# A nanobody on the surface of a Gordonia lipocalin

The surface this nanobody covers on its target, a lipocalin family protein from Gordonia, spans a short helical stretch, several strands and nearby loops, with both acidic and basic side chains. Every structure and binding effect described here is computed rather than measured.

Target sequence: MTRRAHRTWAAAMCALALATGAGAGAAVAAPSGGGPAPVPRVELDRYLGTWHQLAAVPAPFNLVCARDTTARYSATDDGEVSVRNSCTTWAGTPNTITGRATVLDRETGAQLRVRFPGVPNWDQSEKVPNYIVVGLDPDYAWAVVTDPSRRSGFVLARTPALERADWTAVRAAIAAAGQSDCTYFTSPATGGLSGIAPLCTTPR

Starting nanobody: QVQLVESGGGLVQVGGSLRLSCVVSGSIFEIGDVGWYRQAPGKRREMVADIFTDGETNYAGSVKGRFTISRDNAKKTSYLQMNNVKPEDTGVYYCRLIYKKVYWGQGTQVTVSS

Computed backbone of the complex, before any changes:
């Protein structure tokens, strides 16, 4: 309806979840040591496109999105990534925000800085990642993303549902990143899981 | 069991037009996001255009206004209409499909001659 709607809570959720590392990001001079290990390589042209969120570590603004949370990544002419996060709210209305991401680590391509308009710029450094790919299917069917503090996380997939073997690999990646799958909650999706529950309580 | 076949490449004069097709076959009921990429000799593969399942598109600035990506979901096909081609459009054009995972086609050569 108005420009105020461009400030979607799905993105605020992502920005706040990513920005829980903002407290960690406030340590601007500190090196990134001790954070979760990124995957060895992310090929950007294979990583672009639409991802469905199947699970996430809850953040205060996660409650805005009732279902069908997605992230859409597109290349920009300046070598960055356009980020469009969308969901359906509890009122049944669409909620969308668009931001940008910069790849910070050319060696792996797995460490990015995501930013959105109107979200407080912690800005301690545009060089501090808040989006670290810590798990990635060899065929890019799913990904696990967290931040340096490990207090946020997302499970992303190309479809709204994953097979059991993929969920096993996803949970292994969460554990390898130093997180617990009990801190991740399932994200309802049309054609996927219908409820919100700790990931650790779902069938392995 | 999903296969992508690009076609429609070939030799085209500067300022001319060419239409590429990417046909998806196999055990598939619908196609997801489709992208067209190109690789010139000695260069990295680069994005040309994307079309998402909702019909939204994205174009590289170098082709915006000249190329049009489209999709025909019933035929499981994406098209790249290339108009007013330039020498820098020469390269191998690849279709990228997202359907449960990422697939690439074999590529089709486009050569722009002056």
């Amino acid at each position: 309806m108005t420009r105020r709607a461009h400030r979607t809570w799905a993105a605020a959720m992502c920005a706040l979840a990513l920005a829980t590392g903002a407290g960690a990001g406030a340590a601007v001079a500190a090196p990134s040591g001790g954070g979760p290990a990124p995957v060895p390589r992310v090929e950007l042209d294979r990583y672009l496109g639409t991802w469905h969120q199947l699970a996430a570590v809850p953040a205060p603004f996660n409650l805005v999105c009732a279902r069908d949370t997605t992230a859409r990544y597109s290349a920009t002419d300046d070598g960055e990534v356009s980020v469009r996060n969308s969901c359906t709210t509890w009122a049944g209305t669409p909620n969308t925000i668009t931001g940008r991401a910069t790849v910070l680590d050319r060696e792996t391509g797995a460490q990015l800085r995501v930013r959105f308009p109107g979200v407080p710029n912690w800005d301690q450094s545009e060089k501090v990642p808040n989006y670290i790919v810590v798990g990635l299917d060899p065929d890019y069917a799913w990904a696990v993303v967290t931040d340096p503090s490990r207090r946020s996380g997302f499970v992303l997939a190309r479809t709204p549902a994953l097979e059991r073997a993929d969920w096993t690999a996803v949970r292994a990646a969460i554990a390898a990143a130093g997180q617990s799958d009990c801190t991740y909650f399932t994200s309802p999706a049309t054609g996927g899981l219908s409820g919100i529950a700790p990931l650790c309580t779902t069938p392995r | 069991q999903v296969q992508l076949v690009e076609s429609g490449g070939g030799l085209v004069q500067v300022g001319g037009s060419l239409r590429l097709s990417c046909v998806v076959s196999g055990s598939i009921f619908e196609i997801g996001d489709v992208g067209w990429y190109r690789q010139a000799p000695g260069k990295r593969r680069e994005m040309v255009a994307d079309i998402f399942t909702d019909g939204e598109t994205n174009y590289a600035g170098s082709v915006k206004g000249r190329f049009t990506i489209s999709r025909d979901n019933a035929k499981k096909t994406s098209y790249l209409q290339m108009n007013n081609v330039k020498p820098e459009d020469t390269g191998v054009y690849y279709c990228r499909l997202i359907y449960k995972k990422v697939y690439w086609g074999q590529g089709t050569q486009v050569t722009v001659s002056s």

Numbering runs sequentially along each chain, without an antibody scheme. Each trial makes swaps in the parent sequence, the best nanobody so far.

## The binding loops, CDR1 to CDR3

Trial 1 swaps lysine 100 to tyrosine and lysine 101 to tyrosine, and the computed effect on binding is strongly negative. In the parent's CDR3, Lys100 rests against target Thr159, while Lys101 lies on target Asp139 and Ala141, forming a salt bridge with the aspartate. Tyrosine cannot supply that charge, which may explain why the variant has no reliable placement.

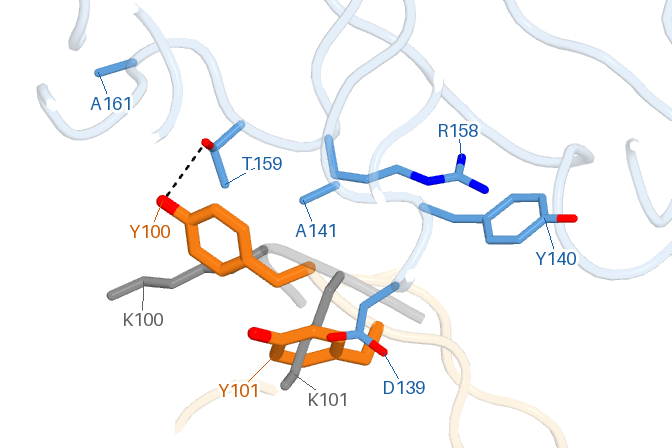
Lysines 100 and 101 to tyrosine near target Asp139 and Thr159, with old side chains gray, new ones orange and target residues blue. Dashes in these pictures mark polar contacts in a single prediction; the text goes by what most predictions agree on, which may be fewer bonds.

Trial 2 swaps isoleucine 31 to leucine and phenylalanine 52 to tyrosine; versus the parent sequence, predicted binding is far worse. Position 31 in CDR1 makes no lasting contact either way. In CDR2, Tyr52 keeps the ring against target Arg72 and adds a hydrogen bond to target Ser74. However, binder Asn58, Arg96 and Val102 lose hydrogen bonds to the target backbone, suggesting a shift in how the nanobody sits.

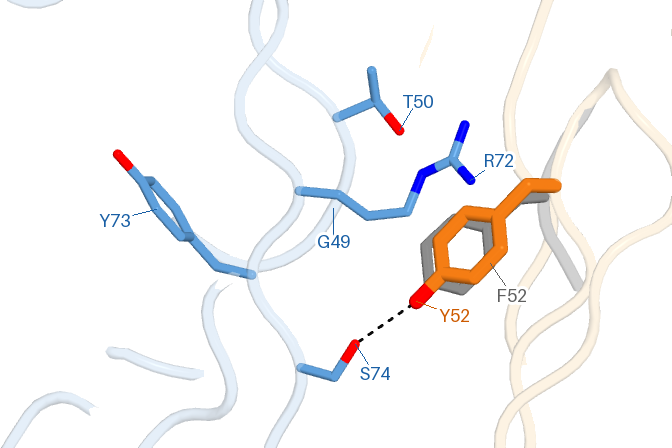
Phenylalanine 52 to tyrosine, with target Arg72 and Ser74.

In trial 3, the binder with aspartate 33 to leucine and isoleucine 98 to phenylalanine is expected to bind much less avidly than its parent. Binder Asp33 hydrogen bonds to the side chain and backbone of target Thr50, which leucine's side chain cannot do. Binder Ile98 fits against target Gly49 and Arg158, where a ring may be too bulky. The modelled complex is uncertain.

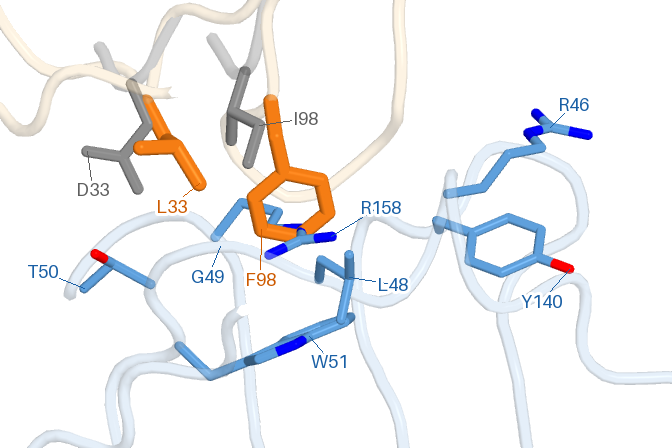
Aspartate 33 to leucine and isoleucine 98 to phenylalanine, overlaid on the parent's pose near target Thr50 and Arg158.

Trial 4, aspartate 33 to glutamate with phenylalanine 52 to tyrosine, is predicted to enhance affinity. Binder Glu33 preserves the hydrogen bonds to target Thr50, and its longer chain also packs against that residue and target Gly49. Binder Tyr52 stays on target Arg72, although binder Asn58 loses its bond to the backbone of target Ala75. The same tyrosine appears in trial 2, so its partner swap seems to matter. Both swaps enter the parent sequence.

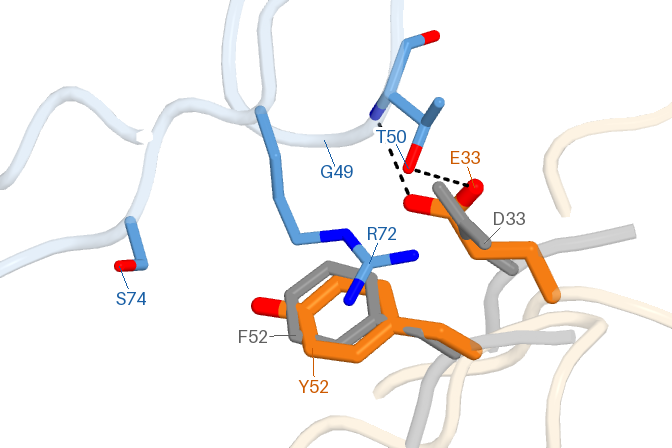
Aspartate 33 to glutamate and phenylalanine 52 to tyrosine, with target Gly49, Thr50 and Arg72.

With tyrosine 52 to tryptophan and lysine 100 to glutamate, the trial 5 binder holds the target far less firmly in the prediction. Its Trp52 still meets target Arg72, but its Glu100 only grazes target Thr159 and neighboring residues. Binder Met47 also leaves target Ala75, and binder Arg96 loses a bond to the backbone of target Leu48. Either the larger ring or the charge reversal could unsettle the fit.

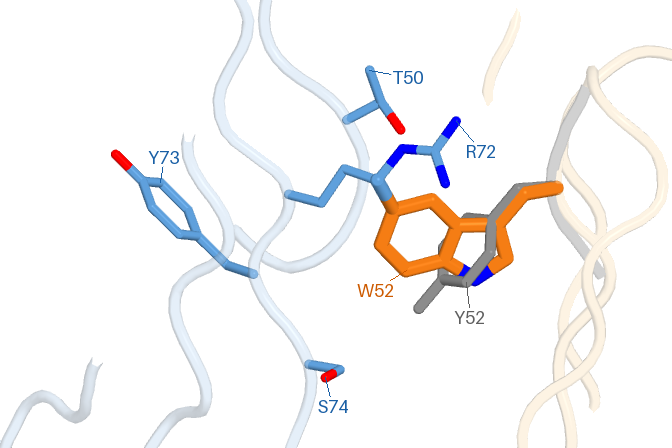
Tyrosine 52 to tryptophan, with target Arg72 and Ser74.

## CDR3 and the CDR2 hairpin

Trial 6 swaps isoleucine 98 to histidine and lysine 100 to isoleucine, with a sharply negative computed effect on binding. The old side chains lie against target Arg158 and Thr159, respectively. Histidine is more polar than isoleucine, and isoleucine lacks lysine's reach, so both contacts may suffer. No dependable pose emerges to test that reading.

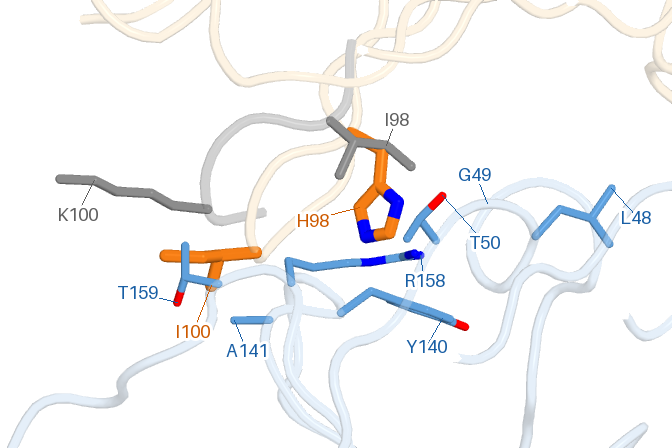
Isoleucine 98 to histidine and lysine 100 to isoleucine, overlaid on the parent's pose near target Arg158 and Thr159.

Trial 7 swaps asparagine 58 to leucine and arginine 96 to threonine, and should bind much worse than the parent sequence. Binder Asn58 only brushes target Ser74 and Ala75, whereas binder Arg96 hydrogen bonds to the backbone of target Asp45 and Leu48. Threonine is probably too short to reach those carbonyls, and the variant's position on the target is unresolved.

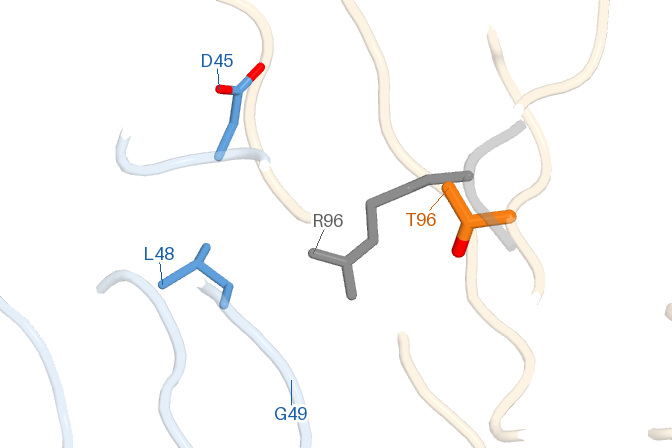
Arginine 96 to threonine, with target Asp45 and Leu48.

In trial 8, the binder with threonine 53 to alanine and threonine 57 to isoleucine is expected to bind more avidly than its parent. Neither CDR2 position holds a steady contact before or after. Elsewhere, binder Tyr37 gains packing on target Leu48, and binder Arg96 comes near the like-charged target Arg158. The contacts do not clearly explain the gain, which may come from altered loop shape. Both swaps are carried forward.

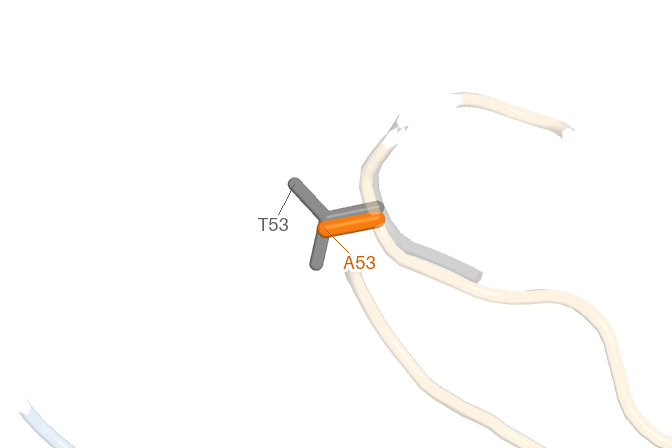
Threonine 53 to alanine, with no target residue close enough to draw.

Trial 9, aspartate 54 to lysine with isoleucine 98 to arginine, is predicted to reduce affinity greatly. Binder Asp54 forms a salt bridge with target Arg72, and binder Ile98 leans on target Arg158. Each swap would put a positive charge beside an arginine, so repulsion is a plausible reason that no credible complex is found.

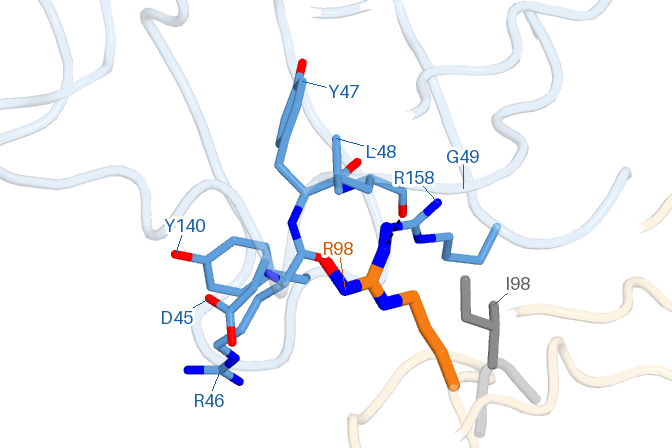
Isoleucine 98 to arginine, with target Gly49, Tyr140 and Arg158.

With glutamate 56 to tyrosine and valine 102 to leucine, the trial 10 binder is modelled to hold the target less firmly. Binder Glu56 forms salt bridges with target Arg72 and Arg84, whereas tyrosine only skims Arg72. Binder Leu102 keeps the backbone hydrogen bond to target Asp139 but packs on target Arg46 instead of Tyr140. Lost charge pairing and redirected packing may both contribute.

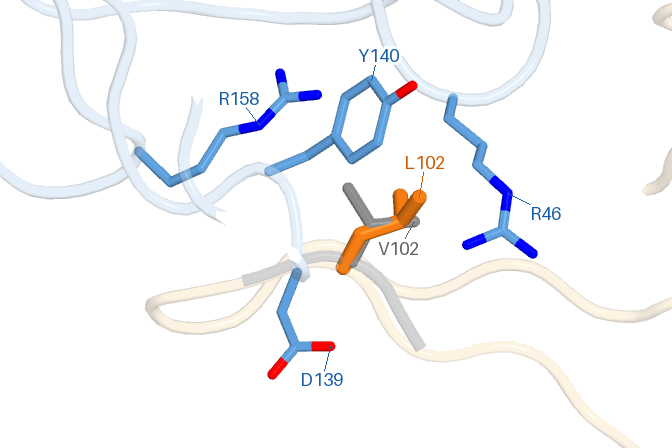
Valine 102 to leucine, with target Arg46, Asp139 and Tyr140.

## The base and tip of CDR3

Trial 11 swaps arginine 96 to leucine and lysine 100 to asparagine, and the computed result is strongly negative for binding. Binder Leu96 loses steady contact, the shorter Asn100 scarcely reaches target Thr159, and binder Met47 leaves target Ala75. Removing the arginine ends its like-charge encounter with target Arg158, but its hydrogen bonds appear to be worth more than that relief.

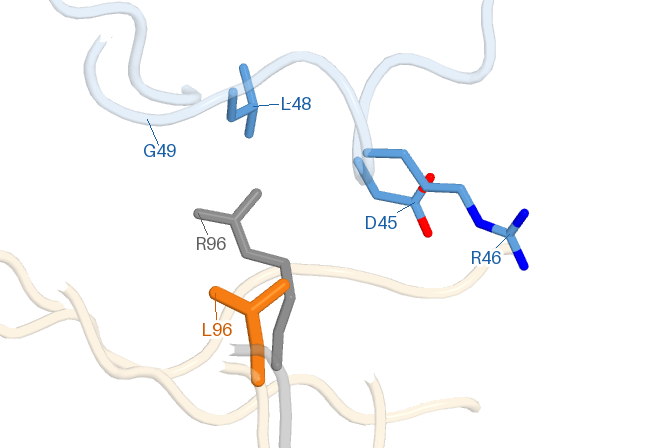
Arginine 96 to leucine, with target Asp45 and Leu48.

Trial 12 swaps tyrosine 52 to histidine and arginine 96 to histidine; against the parent sequence, predicted binding is far worse. By now the parent's Tyr52 both packs on target Arg72 and hydrogen bonds to target Ser74. Histidine may be too short to replace either the tyrosine or the arginine that reaches the target backbone, though the pose is too uncertain to tell.

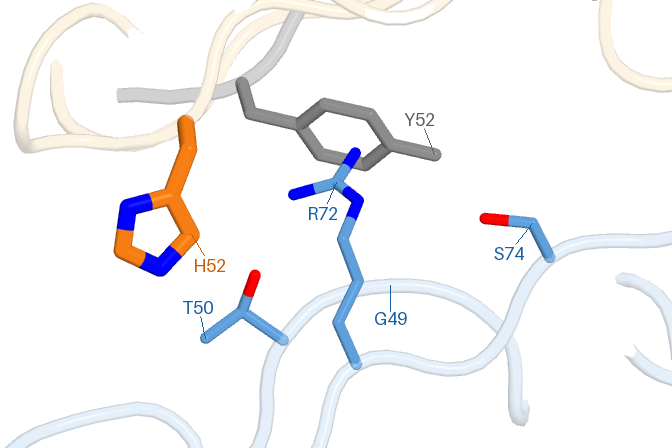
Tyrosine 52 to histidine, with target Arg72 and Ser74.

In trial 13, the binder with arginine 96 to asparagine and lysine 101 to histidine should bind much less avidly than its parent. Its Asn96 makes no lasting contact, and its His101 touches target Asp139 without the salt bridge or the packing on target Ala141. Binder Met47 and Tyr52 also lose their links to target Ala75 and Ser74, suggesting that the loosening spreads beyond CDR3.

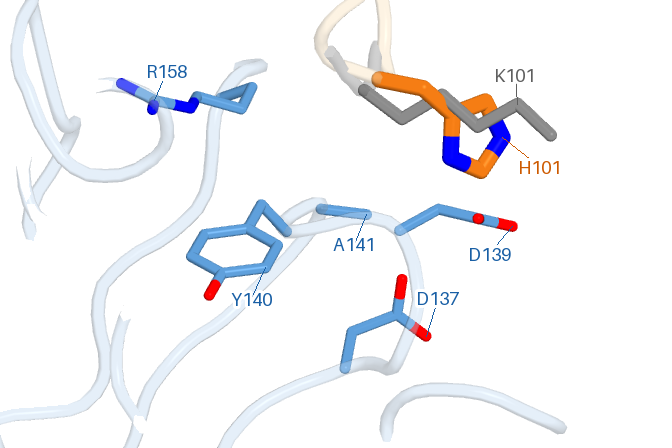
Lysine 101 to histidine, with target Asp139 and Ala141.

Trial 14, lysine 101 to aspartate with valine 102 to glycine, is predicted to weaken affinity severely. The aspartate would face target Asp139 with a like charge. Glycine removes the side chain that sits on target Tyr140, and its flexibility may loosen the backbone bond to Asp139. The variant has no trustworthy pose.

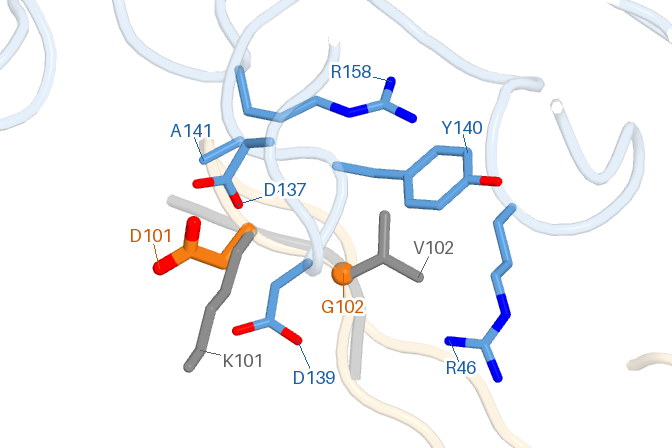
Lysine 101 to aspartate and valine 102 to glycine, overlaid on the parent's pose near target Asp139 and Tyr140.

## The charged contacts of CDR2 and CDR3

With aspartate 54 to isoleucine and valine 102 to isoleucine, the trial 15 binder is expected to hold the target far less firmly. Its Ile102 retains valine's backbone bond to target Asp139 and packing on target Tyr140. Its Ile54, however, gives up the salt bridge and hardly meets target Arg72, making the lost acid the likelier cause.

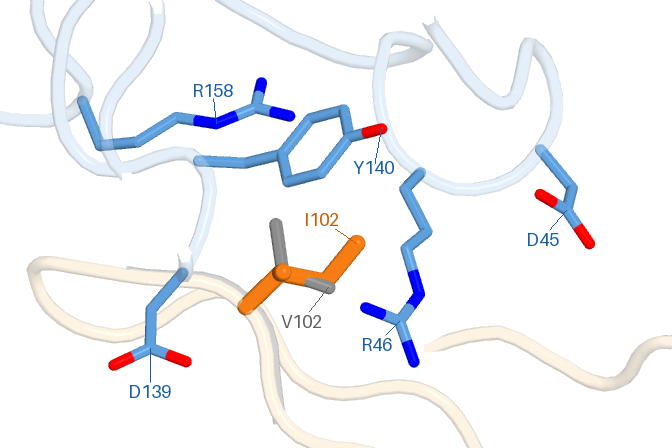
Valine 102 to isoleucine, with target Asp139 and Tyr140.

Trial 16 swaps lysine 100 to glutamine and lysine 101 to tyrosine, with a heavily negative computed effect on binding. The nanobody adopts a different pose: the backbone of its Gln100 hydrogen bonds to target Thr88, while its Tyr101 packs on and hydrogen bonds to target Arg67. These contacts apparently cannot replace the original arrangement around target Asp139 and Thr159.

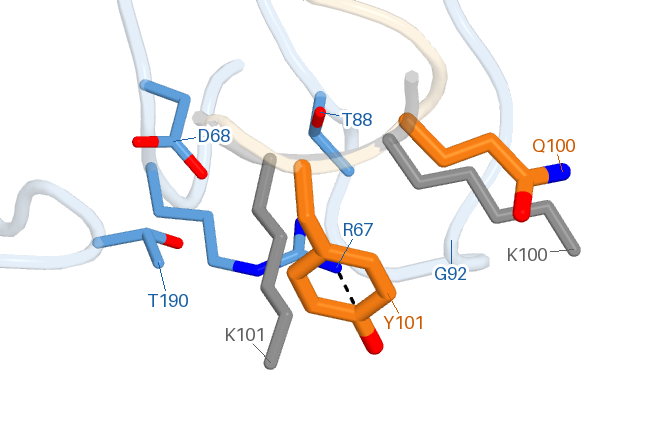
Lysine 100 to glutamine and lysine 101 to tyrosine near target Arg67 and Thr88, with the parent overlaid on the new pose.

Trial 17 swaps arginine 96 to asparagine and lysine 101 to serine, and predicted binding falls far below the parent's. Binder Ser101 still touches target Asp139 and Ala141 but forms no salt bridge. As in trial 13, binder Asn96 has no steady partner, and the links to target Ser74 and Ala75 disappear. Mere contact seems a poor substitute for charge pairing and backbone hydrogen bonds.

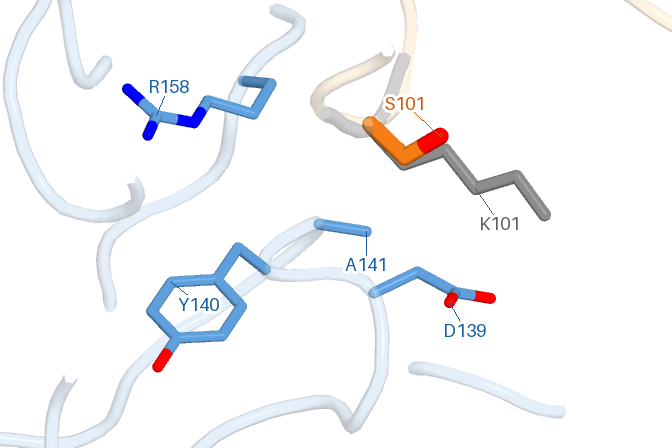
Lysine 101 to serine, with target Asp139 and Ala141.

## What the target wants from a binder

The best design comes from trial 8 and carries Glu33, Tyr52, Ala53 and Ile57. Its interface is confidently modelled, and it is predicted to bind far better than the starting nanobody.

Final nanobody: QVQLVESGGGLVQVGGSLRLSCVVSGSIFEIGEVGWYRQAPGKRREMVADIYADGEINYAGSVKGRFTISRDNAKKTSYLQMNNVKPEDTGVYYCRLIYKKVYWGQGTQVTVSS

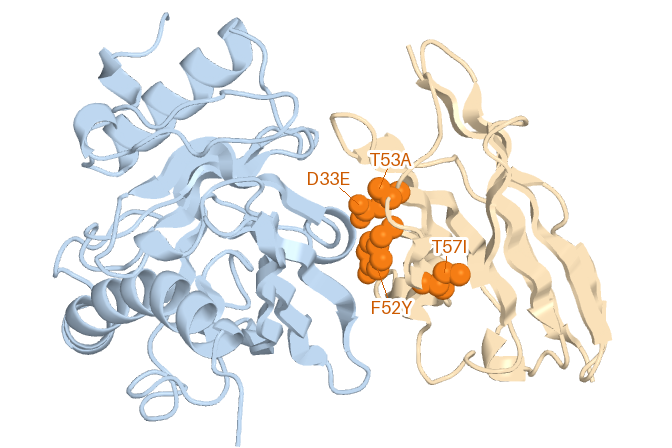
The final complex, with the target pale blue, the binder pale orange and the changed side chains as orange spheres.

Because swaps come in pairs, individual preferences remain inferences. The predictions favor acids at binder positions 54 and 56 facing the target's Arg72 and Arg84 patch, tyrosine at 52 on target Arg72, and glutamate at 33 bonding to target Thr50. In CDR3 they favor Arg96 reaching the target backbone, a compact hydrophobic Ile98 against target Arg158, a long Lys100 on target Thr159, Lys101 paired with target Asp139, and Val102 on target Tyr140. The framework's Tyr37, Arg45 and Trp104 also meet target Asp45, though no trial varies them.

The predictions argue against shortening binder Arg96, neutralizing or reversing the salt bridges, and putting rings or positive charge at position 98. They favor keeping that polar network intact, with conservative changes at its contacts and adjustments to the CDR2 residues beside them.